# Reading a Minibinder Interface, Edit by Edit

## The two chains and the site

The target is a zinc/iron-chelating domain-containing protein from Verrucomicrobiota, possibly one domain of a longer chain. The binder is a minibinder of 64 residues.

Target sequence: MKSAEDLCLACGLCCDGTLFGHVRLVAGDDAKKLKSLGLPVVAPRTGPTFKRFPQPCAALCADGTCRVYADRPAQCRRFECGVFKAAREGEIPFSTALRTVKQARRLADSVRRLLRALGDTDDHLGLDARFARVHRRLESGAADAAAANAYADLSQAMHRLTLLTHDKFHTRAEAR

Starting binder sequence: MKEKLIAKLIKAGKIFRLYRKWREERFYYYNFGDESDFEDLKDTKIGEELYKLMEEIYKELEEN

Here is the predicted structure of the unmutated complex.
Amino acid sequence: MKSAEDLCLACGLCCDGTLFGHVRLVAGDDAKKLKSLGLPVVAPRTGPTFKRFPQPCAALCADGTCRVYADRPAQCRRFECGVFKAAREGEIPFSTALRTVKQARRLADSVRRLLRALGDTDDHLGLDARFARVHRRLESGAADAAAANAYADLSQAMHRLTLLTHDKFHTRAEAR
Amino acid sequence: MKEKLIAKLIKAGKIFRLYRKWREERFYYYNFGDESDFEDLKDTKIGEELYKLMEEIYKELEEN
């Protein structure tokens, strides 16, 4: 039986640094326990007052399961992306939802490949942070022709990923 | 052949970074905060500039 939950096992985009750069903790979350379970919880020095840990999540397993499922923080327990909601409610077939997930994953994988080709090896950071590091280098003028062409490809892949995730995964105000 | 487009994409990189950061903050406010403190991306000055620039880039990519 195919279900919306099976879709999330095949997806991982809300945990792998594609949709979010961090998991933000709220008052009811047990930061001490999450840290003891291997999640690098920190309190940012500037900006937000909440604790957080980065994505790709250290608890995301290769098979798409969460190693700390029983102890998931509120963000992880509450987030339901647009593709998940549409499949659960029968608005789109499971096959359509899965195709959309695979499309987004292919774009994210292309982004990761292009980031590495441009010299970024910080694969423990989310895509936005990695893109920012690469973009700052190109702004400084340290690019040869091969790097410039790879950056154009990266920009296009990021743009396509951004539009797809905005359109299909991020829930607009339609629900509230 | 695409040196002009590449230069435009490098300049636009700041807008992409701001948009994606703003989208993450928007997600947080809609799911865990007071929605009255946050504007729709399309209704902000930054959002309008980003959409315009993204449309220009898109059109140039389509033209090769």
């Amino acid at each position: 039986m195919k279900s919306a939950e099976d879709l999330c096992l095949a997806c991982g985009l809300c945990c792998d640094g594609t949709l979010f750069g961090h998991v933000r903790l709220v008052a009811g979350d047990d930061a001490k326990k999450l840290k003891s379970l291997g999640l690098p919880v920190v309190a940012p020095r500037t900006g937000p007052t909440f604790k957080r840990f980065p994505q790709p999540c250290a608890a995301l397993c290769a098979d798409g399961t969460c190693r700390v499922y029983a102890d998931r923080p509120a963000q992880c327990r509450r987030f339901e992306c647009g593709v998940f909601k549409a499949a659960r409610e029968g608005e789109i077939p499971f096959s359509t939802a899965l195709r959309t997930v695979k499309q987004a994953r292919r774009l994210a994988d292309s982004v990761r490949r292009l980031l590495r080709a441009l010299g970024d090896t910080d694969d423990h950071l989310g895509l936005d942070a990695r893109f920012a590091r690469v973009h700052r280098r190109l702004e400084s003028g340290a690019a040869d022709a091969a790097a410039a062409n790879a950056y154009a490809d990266l920009s296009q892949a990021m743009h396509r990923l951004t539009l797809l995730t905005h359109d299909k995964f991020h829930t607009r105000a339609e629900a509230r | 052949m695409k040196e002009k487009l590449i230069a435009k994409l490098i300049k636009a990189g700041k807008i992409f970074r701001l948009y994606r950061k703003w989208r993450e903050e928007r997600f947080y406010y809609y799911n865990f905060g007071d929605e009255s403190d946050f504007e729709d991306l399309k209704d902000t000055k930054i959002g309008e500039e980003l959409y315009k620039l993204m449309e220009e880039i898109y059109k140039e990519l389509e033209e090769n």

The structures and the effects of every edit were computed from modelled interfaces; none was measured in an experiment.

The site was mostly helical. One stretch of it offered target residues Asp128, Phe131, His135, Tyr151, His159 and His166. A second patch brought together target Phe20, Arg24, Val26, Ala74, Gln75 and Arg78. The binder laid its long helix 1 across both, while helix 2 added contacts near target His159 and Leu163. Each design below changed three binder residues of the incumbent, the best design so far.

## Around Phe131, His135 and His159

The first design combined leucine 9 to alanine, glutamate 35 to alanine and methionine 54 to phenylalanine. With these in place, binding to the target was predicted to drop, so the starting design remained the incumbent. On helix 1, Leu9 had packed on target Ala152 and Ser155; Ala9 reached only target Tyr151. Residue 35, in a loop, had no steady target contact either way, and Phe54 on helix 2 kept Met54's packing on target His159. The smaller side chain at 9 probably cost some packing, though hydrogen bonds from binder Ile10 and Arg17 to target His135 disappeared too.

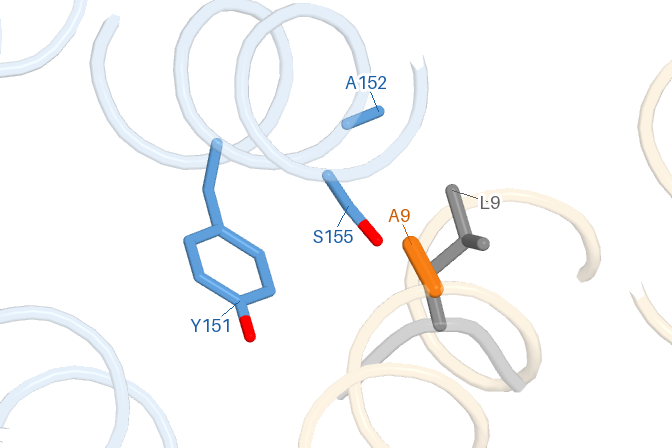
Leucine 9 to alanine beside target Tyr151, Ala152 and Ser155, with the old side chain in gray, the new one in orange and the target in blue. Only one of the repeated predictions is pictured each time, with dashes for its possible hydrogen bonds; a bond that most other predictions lack is treated as absent in the text.

Next came glutamate 24 to leucine, arginine 26 to histidine and tyrosine 58 to histidine. This variant behaved as a compromised binder in the model, and the incumbent stayed. Glu24 had sat near target Asp128, a like charge, while Arg26 made only slight contact with target Ala173. On helix 2, Tyr58 had packed on target His159 and Leu163. The model could not place the new complex with confidence, so its contacts cannot be read. Losing the larger aromatic ring at 58 may have hurt, but the three edits cannot be separated.

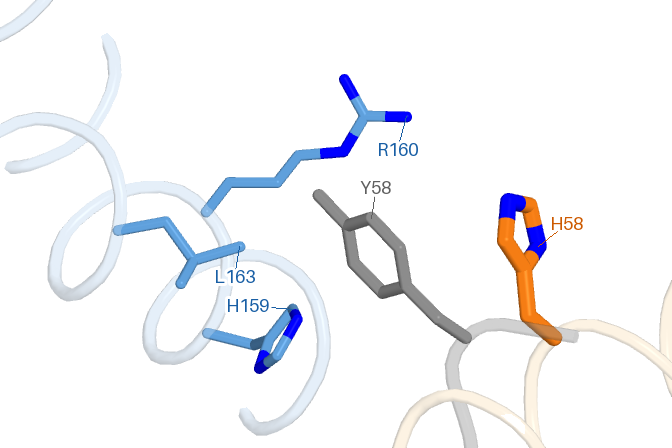
Tyrosine 58 to histidine near target His159, Arg160 and Leu163, with the variant laid onto the earlier design's pose.

Another design carried arginine 17 to methionine, glutamate 35 to glutamine and methionine 54 to alanine. Scoring suggested essentially unchanged binding to the target, and the incumbent was kept. Arg17, on helix 1, had packed on target Phe131, Ala132 and His135, hydrogen-bonded to His135 and sat near the like charge of target Arg136. Met17 kept the packing alone. Ala54 lost the contact with target His159, and residue 35 still touched nothing steadily. Shedding the like charge may have offset the lost hydrogen bond.

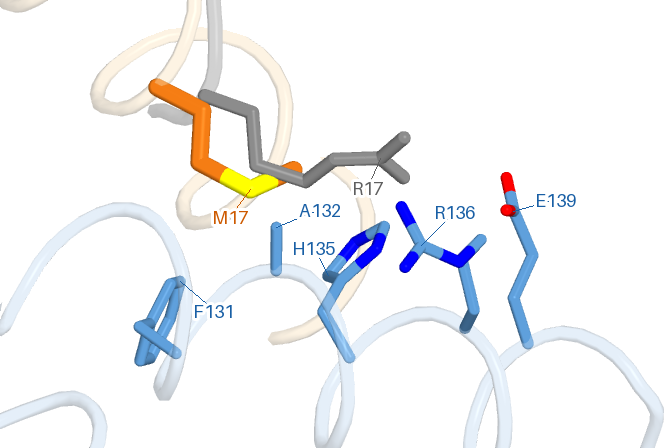
Arginine 17 to methionine among target Phe131, Ala132, His135, Arg136 and Glu139.

The same face was then tried with leucine 9 to isoleucine, arginine 17 to tyrosine and glutamate 24 to glutamine. Binding to the target held steady, per the model, and the incumbent did not change. Ile9 packed on target Ala148 and Ala152, and Tyr17 on target Asp128, Phe131 and Ala132. Gln24, which carries no charge, hydrogen-bonded to target Asp128 and to the backbone of target Leu19. The pose also shifted, costing binder Tyr19 its hydrogen bond to target His166, so gains and losses may simply have balanced.

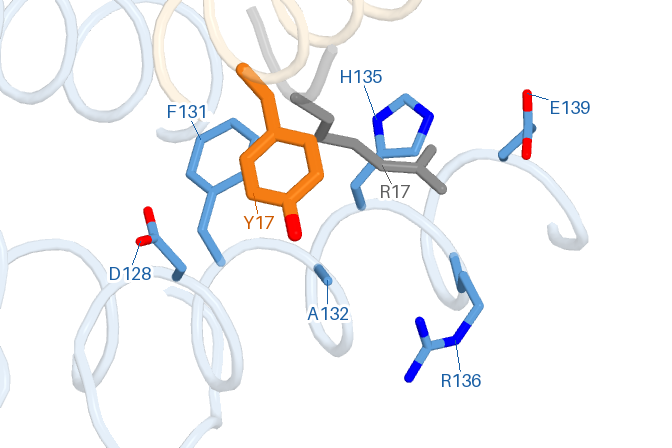
Arginine 17 to tyrosine near target Asp128, Phe131, Ala132, His135, Arg136 and Glu139.

The following design joined isoleucine 10 to phenylalanine, arginine 17 to phenylalanine and arginine 20 to isoleucine. It behaved as an improved binder in the model and became the incumbent, with all three edits carried forward. Phe10 packed on target His135, Leu138, Glu139 and Tyr151, adding His135 to its predecessor's packing. Phe17 kept Arg17's packing without its charge. Ile20 still packed on target Asp128 but gave up Arg20's salt bridge there. More nonpolar, aromatic surface probably outweighed the lost polar contacts, though no single edit can take the credit.

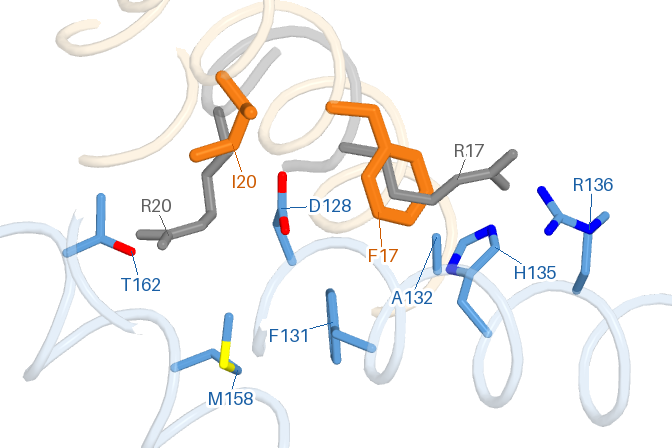
Arginine 17 to phenylalanine and arginine 20 to isoleucine, with target Asp128, Phe131, Ala132, His135, Arg136, Met158 and Thr162.

## From Asp128 to Arg78

Moving along helix 1, a design combined methionine 1 to alanine, arginine 23 to tyrosine and arginine 26 to glutamine. Scoring suggested much poorer binding to the target, and the incumbent stood. Arg23 had hydrogen-bonded to target His170 and to the backbone of target Leu19, while Arg26 had formed a salt bridge with target Glu174. Met1 had no steady contact. The variant's pose was too uncertain to show what replaced these. Removing two positive charges, one of them paired with an acid, is a plausible cause.

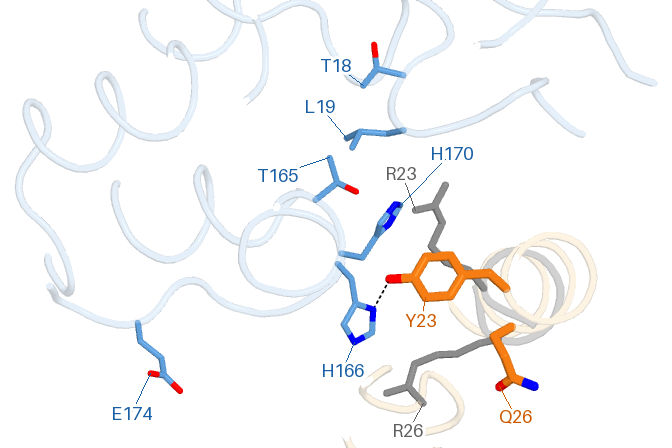
Arginine 23 to tyrosine and arginine 26 to glutamine, near target Thr18, Leu19, Thr165, His166, His170 and Glu174.

Then arginine 26 to isoleucine, tyrosine 30 to alanine and phenylalanine 32 to tyrosine were combined. Binding to the target dropped sharply, per the model, and the edits were not kept. Arg26 had held its salt bridge with target Glu174, Tyr30 had packed on the same residue, and Phe32 had packed on target Val26, Ala74, Gln75 and Arg78. No reliable pose emerged. Isoleucine cannot replace arginine's charge and alanine is far smaller than tyrosine, so both may have contributed.

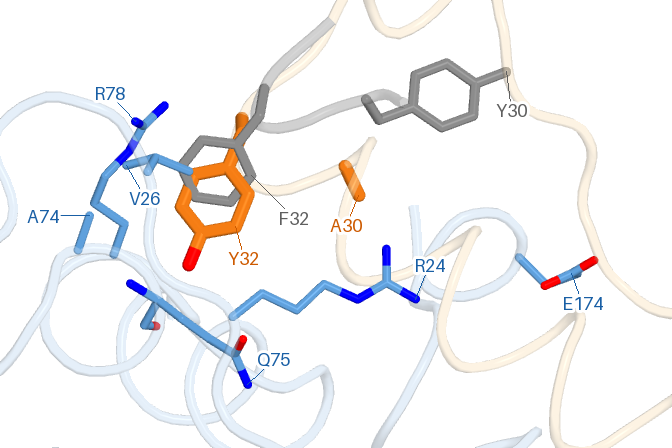
Phenylalanine 32 to tyrosine and tyrosine 30 to alanine, with target Arg24, Val26, Ala74, Gln75, Arg78 and Glu174.

The next variant held phenylalanine 16 to glutamine, asparagine 31 to histidine and tyrosine 51 to arginine. It behaved as a badly compromised binder in the model, leaving the incumbent in place. Phe16 had packed on target Asp128, Phe131, Met158 and Thr162. Asn31 had hydrogen-bonded to target Arg78 through its backbone, and Tyr51, on helix 2, had packed on target Leu163. The new pose was again uncertain. Putting a polar glutamine where an aromatic ring had packed is one likely reason.

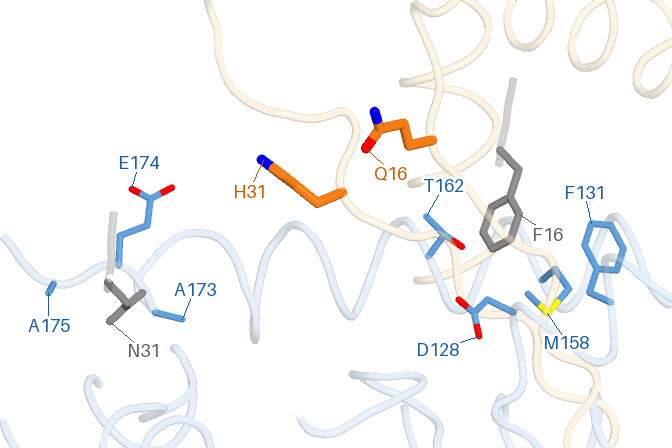
Phenylalanine 16 to glutamine and asparagine 31 to histidine, laid onto the earlier design's pose, with target Asp128, Phe131, Met158, Thr162, Ala173, Glu174 and Ala175.

## The two ends of helix 1

A design at the near end brought isoleucine 6 to tryptophan, phenylalanine 10 to lysine and tryptophan 22 to leucine. Scoring suggested poorer binding to the target, and the incumbent remained. Trp6 packed on target Leu138, Ala143, Ala148 and Tyr151, where Ile6 had touched only Ala148. Lys10, however, kept only target Glu139 of Phe10's four partners. Residue 22 had no steady target contact before or after. The lost nonpolar packing at 10 may have outweighed the gain at 6.

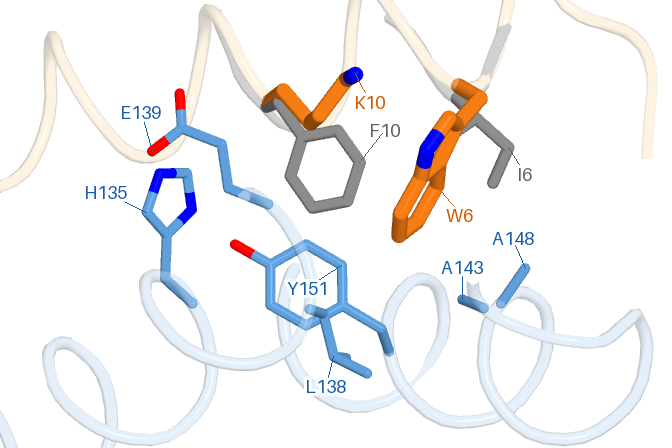
Phenylalanine 10 to lysine and isoleucine 6 to tryptophan beside target His135, Leu138, Glu139, Ala143, Ala148 and Tyr151.

At the other end, tyrosine 28 to tryptophan and glutamate 35 to tyrosine were joined by aspartate 43 to phenylalanine on helix 2. Binding to the target rose, per the model; this design became the incumbent, and all three edits were carried forward. Tyr28 had packed on target Arg24 and hydrogen-bonded to its backbone and to target Gln75. Trp28 gave up those bonds but packed on target Arg24, Val26 and Gln75. Tyr35 gained packing on target Ala173, and Phe43 on target His166. The added aromatic surface probably helped, without showing which edit mattered most.

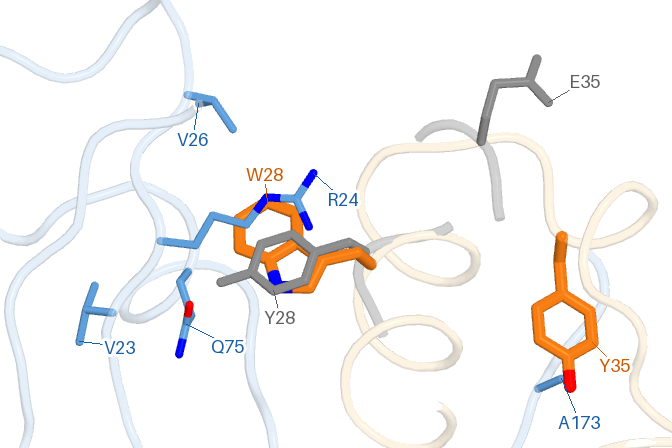
Tyrosine 28 to tryptophan and glutamate 35 to tyrosine, with target Val23, Arg24, Val26, Gln75 and Ala173.

A further design took tryptophan 28 back to tyrosine, alongside alanine 12 to valine and isoleucine 15 to leucine. It behaved as a severely compromised binder in the model, so the incumbent kept Trp28. Tyr28 packed on target Arg24 alone, losing target Val26 and Gln75. Residues 12 and 15 had no steady target contact in either design. The smaller ring at 28 probably cost packing, but the other two edits may have contributed in ways the contacts don't show.

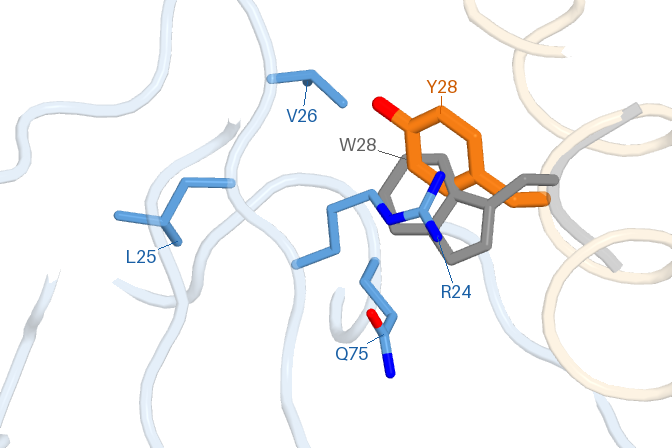
Tryptophan 28 to tyrosine near target Arg24, Leu25, Val26 and Gln75.

Leucine 9 to glutamine, phenylalanine 10 to tyrosine and phenylalanine 27 to tryptophan were tried next. Scoring suggested much poorer binding to the target, and the incumbent held. Oddly, all three residues kept their partners: Gln9 packed on target Tyr151 and Ala152, Tyr10 on target His135, Leu138, Glu139 and Tyr151, and Trp27 on target Phe20, Gln75 and Phe79. Added polarity at 9 and 10 may have suited these contacts less well, but the contacts alone do not explain so large a fall.

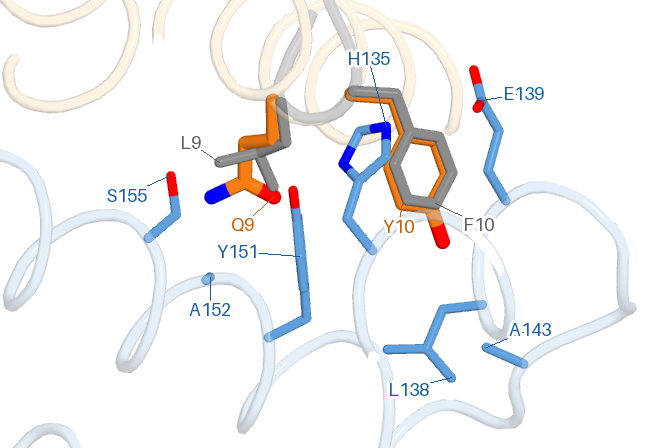
Phenylalanine 10 to tyrosine and leucine 9 to glutamine, with target His135, Leu138, Glu139, Ala143, Tyr151, Ala152 and Ser155.

## Around His166 and Arg78

In the middle of helix 1, tyrosine 19 to phenylalanine, isoleucine 20 to lysine and arginine 23 to lysine were combined. Binding to the target fell steeply, per the model, and none of the edits was kept. Phe19 lost Tyr19's packing on target His166 and its hydrogen bond there. Lys20 gained a salt bridge with target Asp128, but Lys23 gave up Arg23's salt bridge with that residue and its hydrogen bond to the backbone of target Leu19. The lost polar contacts at 19 and 23 probably outweighed the new charge pair.

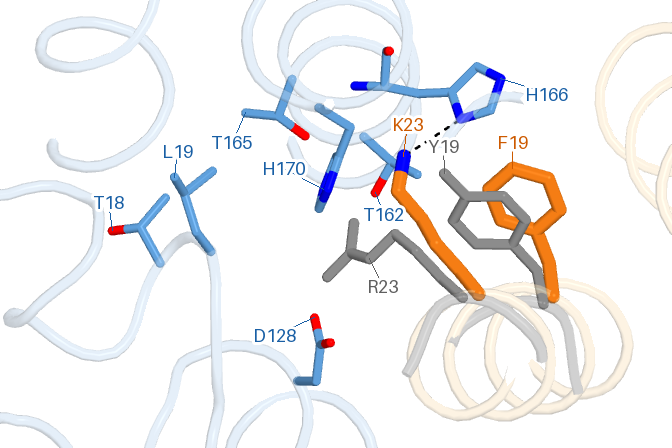
Arginine 23 to lysine and tyrosine 19 to phenylalanine, with target Thr18, Leu19, Asp128, Thr162, Thr165, His166 and His170.

Phenylalanine 32 to tyrosine returned in new company: leucine 50 to isoleucine and leucine 61 to glutamine, both on helix 2. This variant behaved as a much weaker binder in the model, and the incumbent stayed. Tyr32 hydrogen-bonded to the backbone of target Ala74 and Gln75 but packed only on target Arg78. Ile50 lost a faint contact with target His159, and Gln61 packed on target Gln156. Polar contacts at 32 apparently did not make up for the lost nonpolar packing.

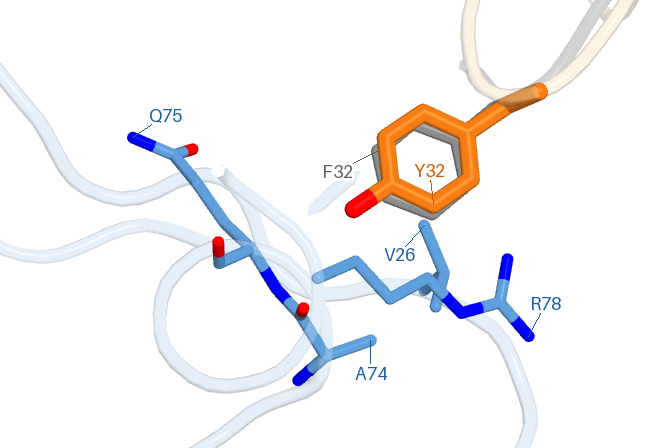
Phenylalanine 32 to tyrosine beside target Val26, Ala74, Gln75 and Arg78.

The same position then took tryptophan, with phenylalanine 17 to asparagine and leucine 61 to tyrosine. Scoring suggested far poorer binding to the target, leaving the incumbent as it was. Trp32 kept all four of Phe32's partners, and Tyr61 packed on target Ala152 and hydrogen-bonded to target Asp153. Asn17, by contrast, kept only target Ala132, losing Phe131 and His135. The small polar side chain at 17 is the likeliest cost visible here, though the bulk of Trp32 may also have mattered.

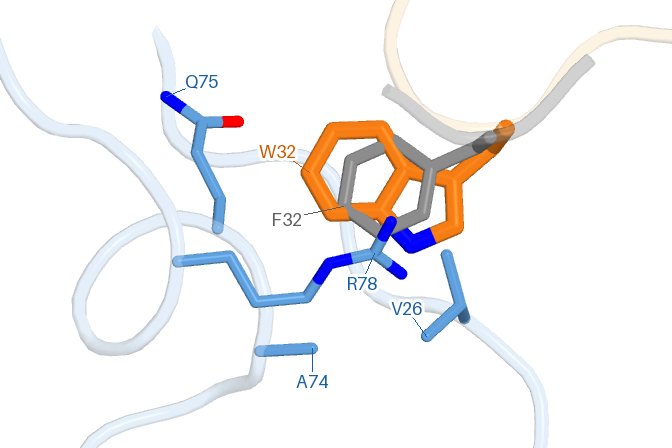
Phenylalanine 32 to tryptophan among target Val26, Ala74, Gln75 and Arg78.

Glycine 13 to asparagine, isoleucine 20 to lysine and tyrosine 51 to lysine made up another design. Binding to the target was predicted to drop, and the incumbent was retained. Asn13 packed on target Phe131 and hydrogen-bonded to target Tyr151, Ser155 and His159, where Gly13 had made only slight contact. Lys20 formed a salt bridge with target Asp128, while Lys51 kept target Leu163 but lost His159. Despite several new polar contacts the design fared worse, which the contacts do not fully explain.

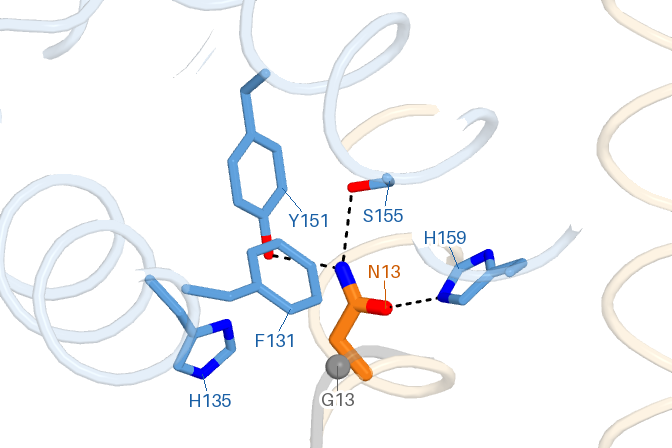
Glycine 13 to asparagine near target Phe131, His135, Tyr151, Ser155 and His159.

Arginine 23 to glutamate, phenylalanine 32 to leucine and tyrosine 58 to phenylalanine were also combined. This variant behaved as a severely compromised binder in the model, and the incumbent was unchanged. Glu23 barely met target His166 and His170, and lost the salt bridge with target Asp128. Leu32 packed only on target Arg78, and Phe58 kept target Gln156 but not His159. Reversing the charge at 23, opposite an acid, probably hurt, as may the lost packing at 32.

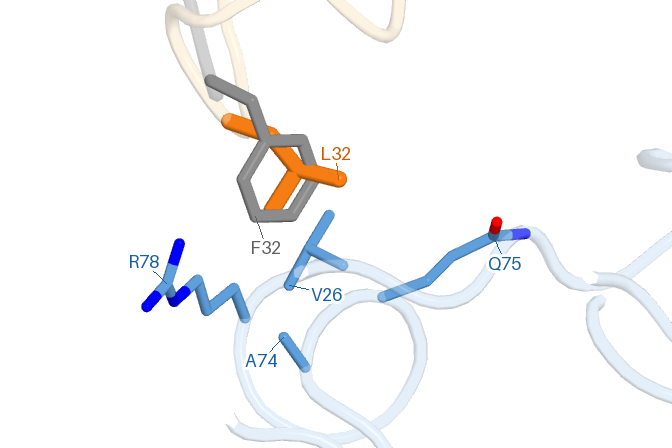
Phenylalanine 32 to leucine, with target Val26, Ala74, Gln75 and Arg78.

## The whole interface

The best design overall was the one carrying phenylalanine at 10, 17 and 43, isoleucine at 20, tryptophan at 28 and tyrosine at 35. It was predicted to bind far better than the starting design, with a confidently modelled interface.

Final binder sequence: MKEKLIAKLFKAGKIFFLYIKWREERFWYYNFGDYSDFEDLKFTKIGEELYKLMEEIYKELEEN

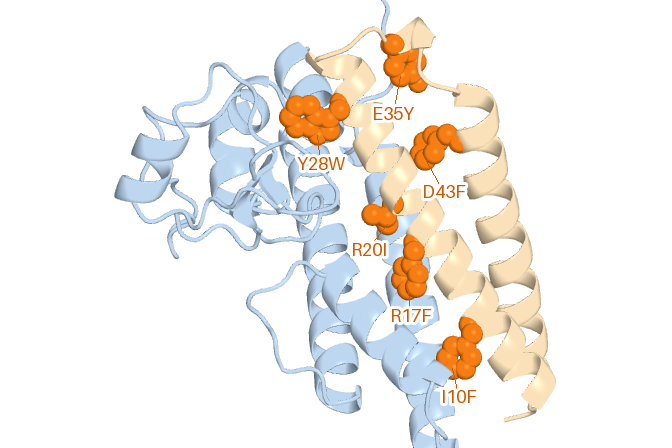
The whole final complex, with the target in pale blue, the binder in pale orange and the side chains that differ from the start as orange spheres.

## What this target wants from a binder

The predictions favor a long helix presenting mostly nonpolar and aromatic side chains, with a few well-placed polar ones. Nearly every lesson comes from edits made together, so each is a lead rather than proof.

Near target Phe131 and His135, they favor phenylalanine at 10, 16 and 17. Position 17 also tolerated methionine and tyrosine, but a design with asparagine there did much worse. Position 9 seems to want a branched nonpolar residue, leucine or isoleucine. At 20, isoleucine looks safer than lysine, even though lysine paired with target Asp128.

Near target Arg24, Val26, Ala74, Gln75 and Arg78, tryptophan at 28 and phenylalanine at 32 are favored. Every design that replaced Phe32, whether with tyrosine, tryptophan or leucine, fared far worse.

Arginine at 23 is the polar residue to keep: designs with tyrosine, lysine or glutamate there all fell far. Arg26 and Tyr19 also look worth keeping, as do Tyr51 and Tyr58 on helix 2, on thinner evidence. The chief things to avoid are polar replacements on the packed nonpolar face and the loss of positive charge near target Asp128. New hydrogen bonds or salt bridges alone did not reliably bring a better prediction.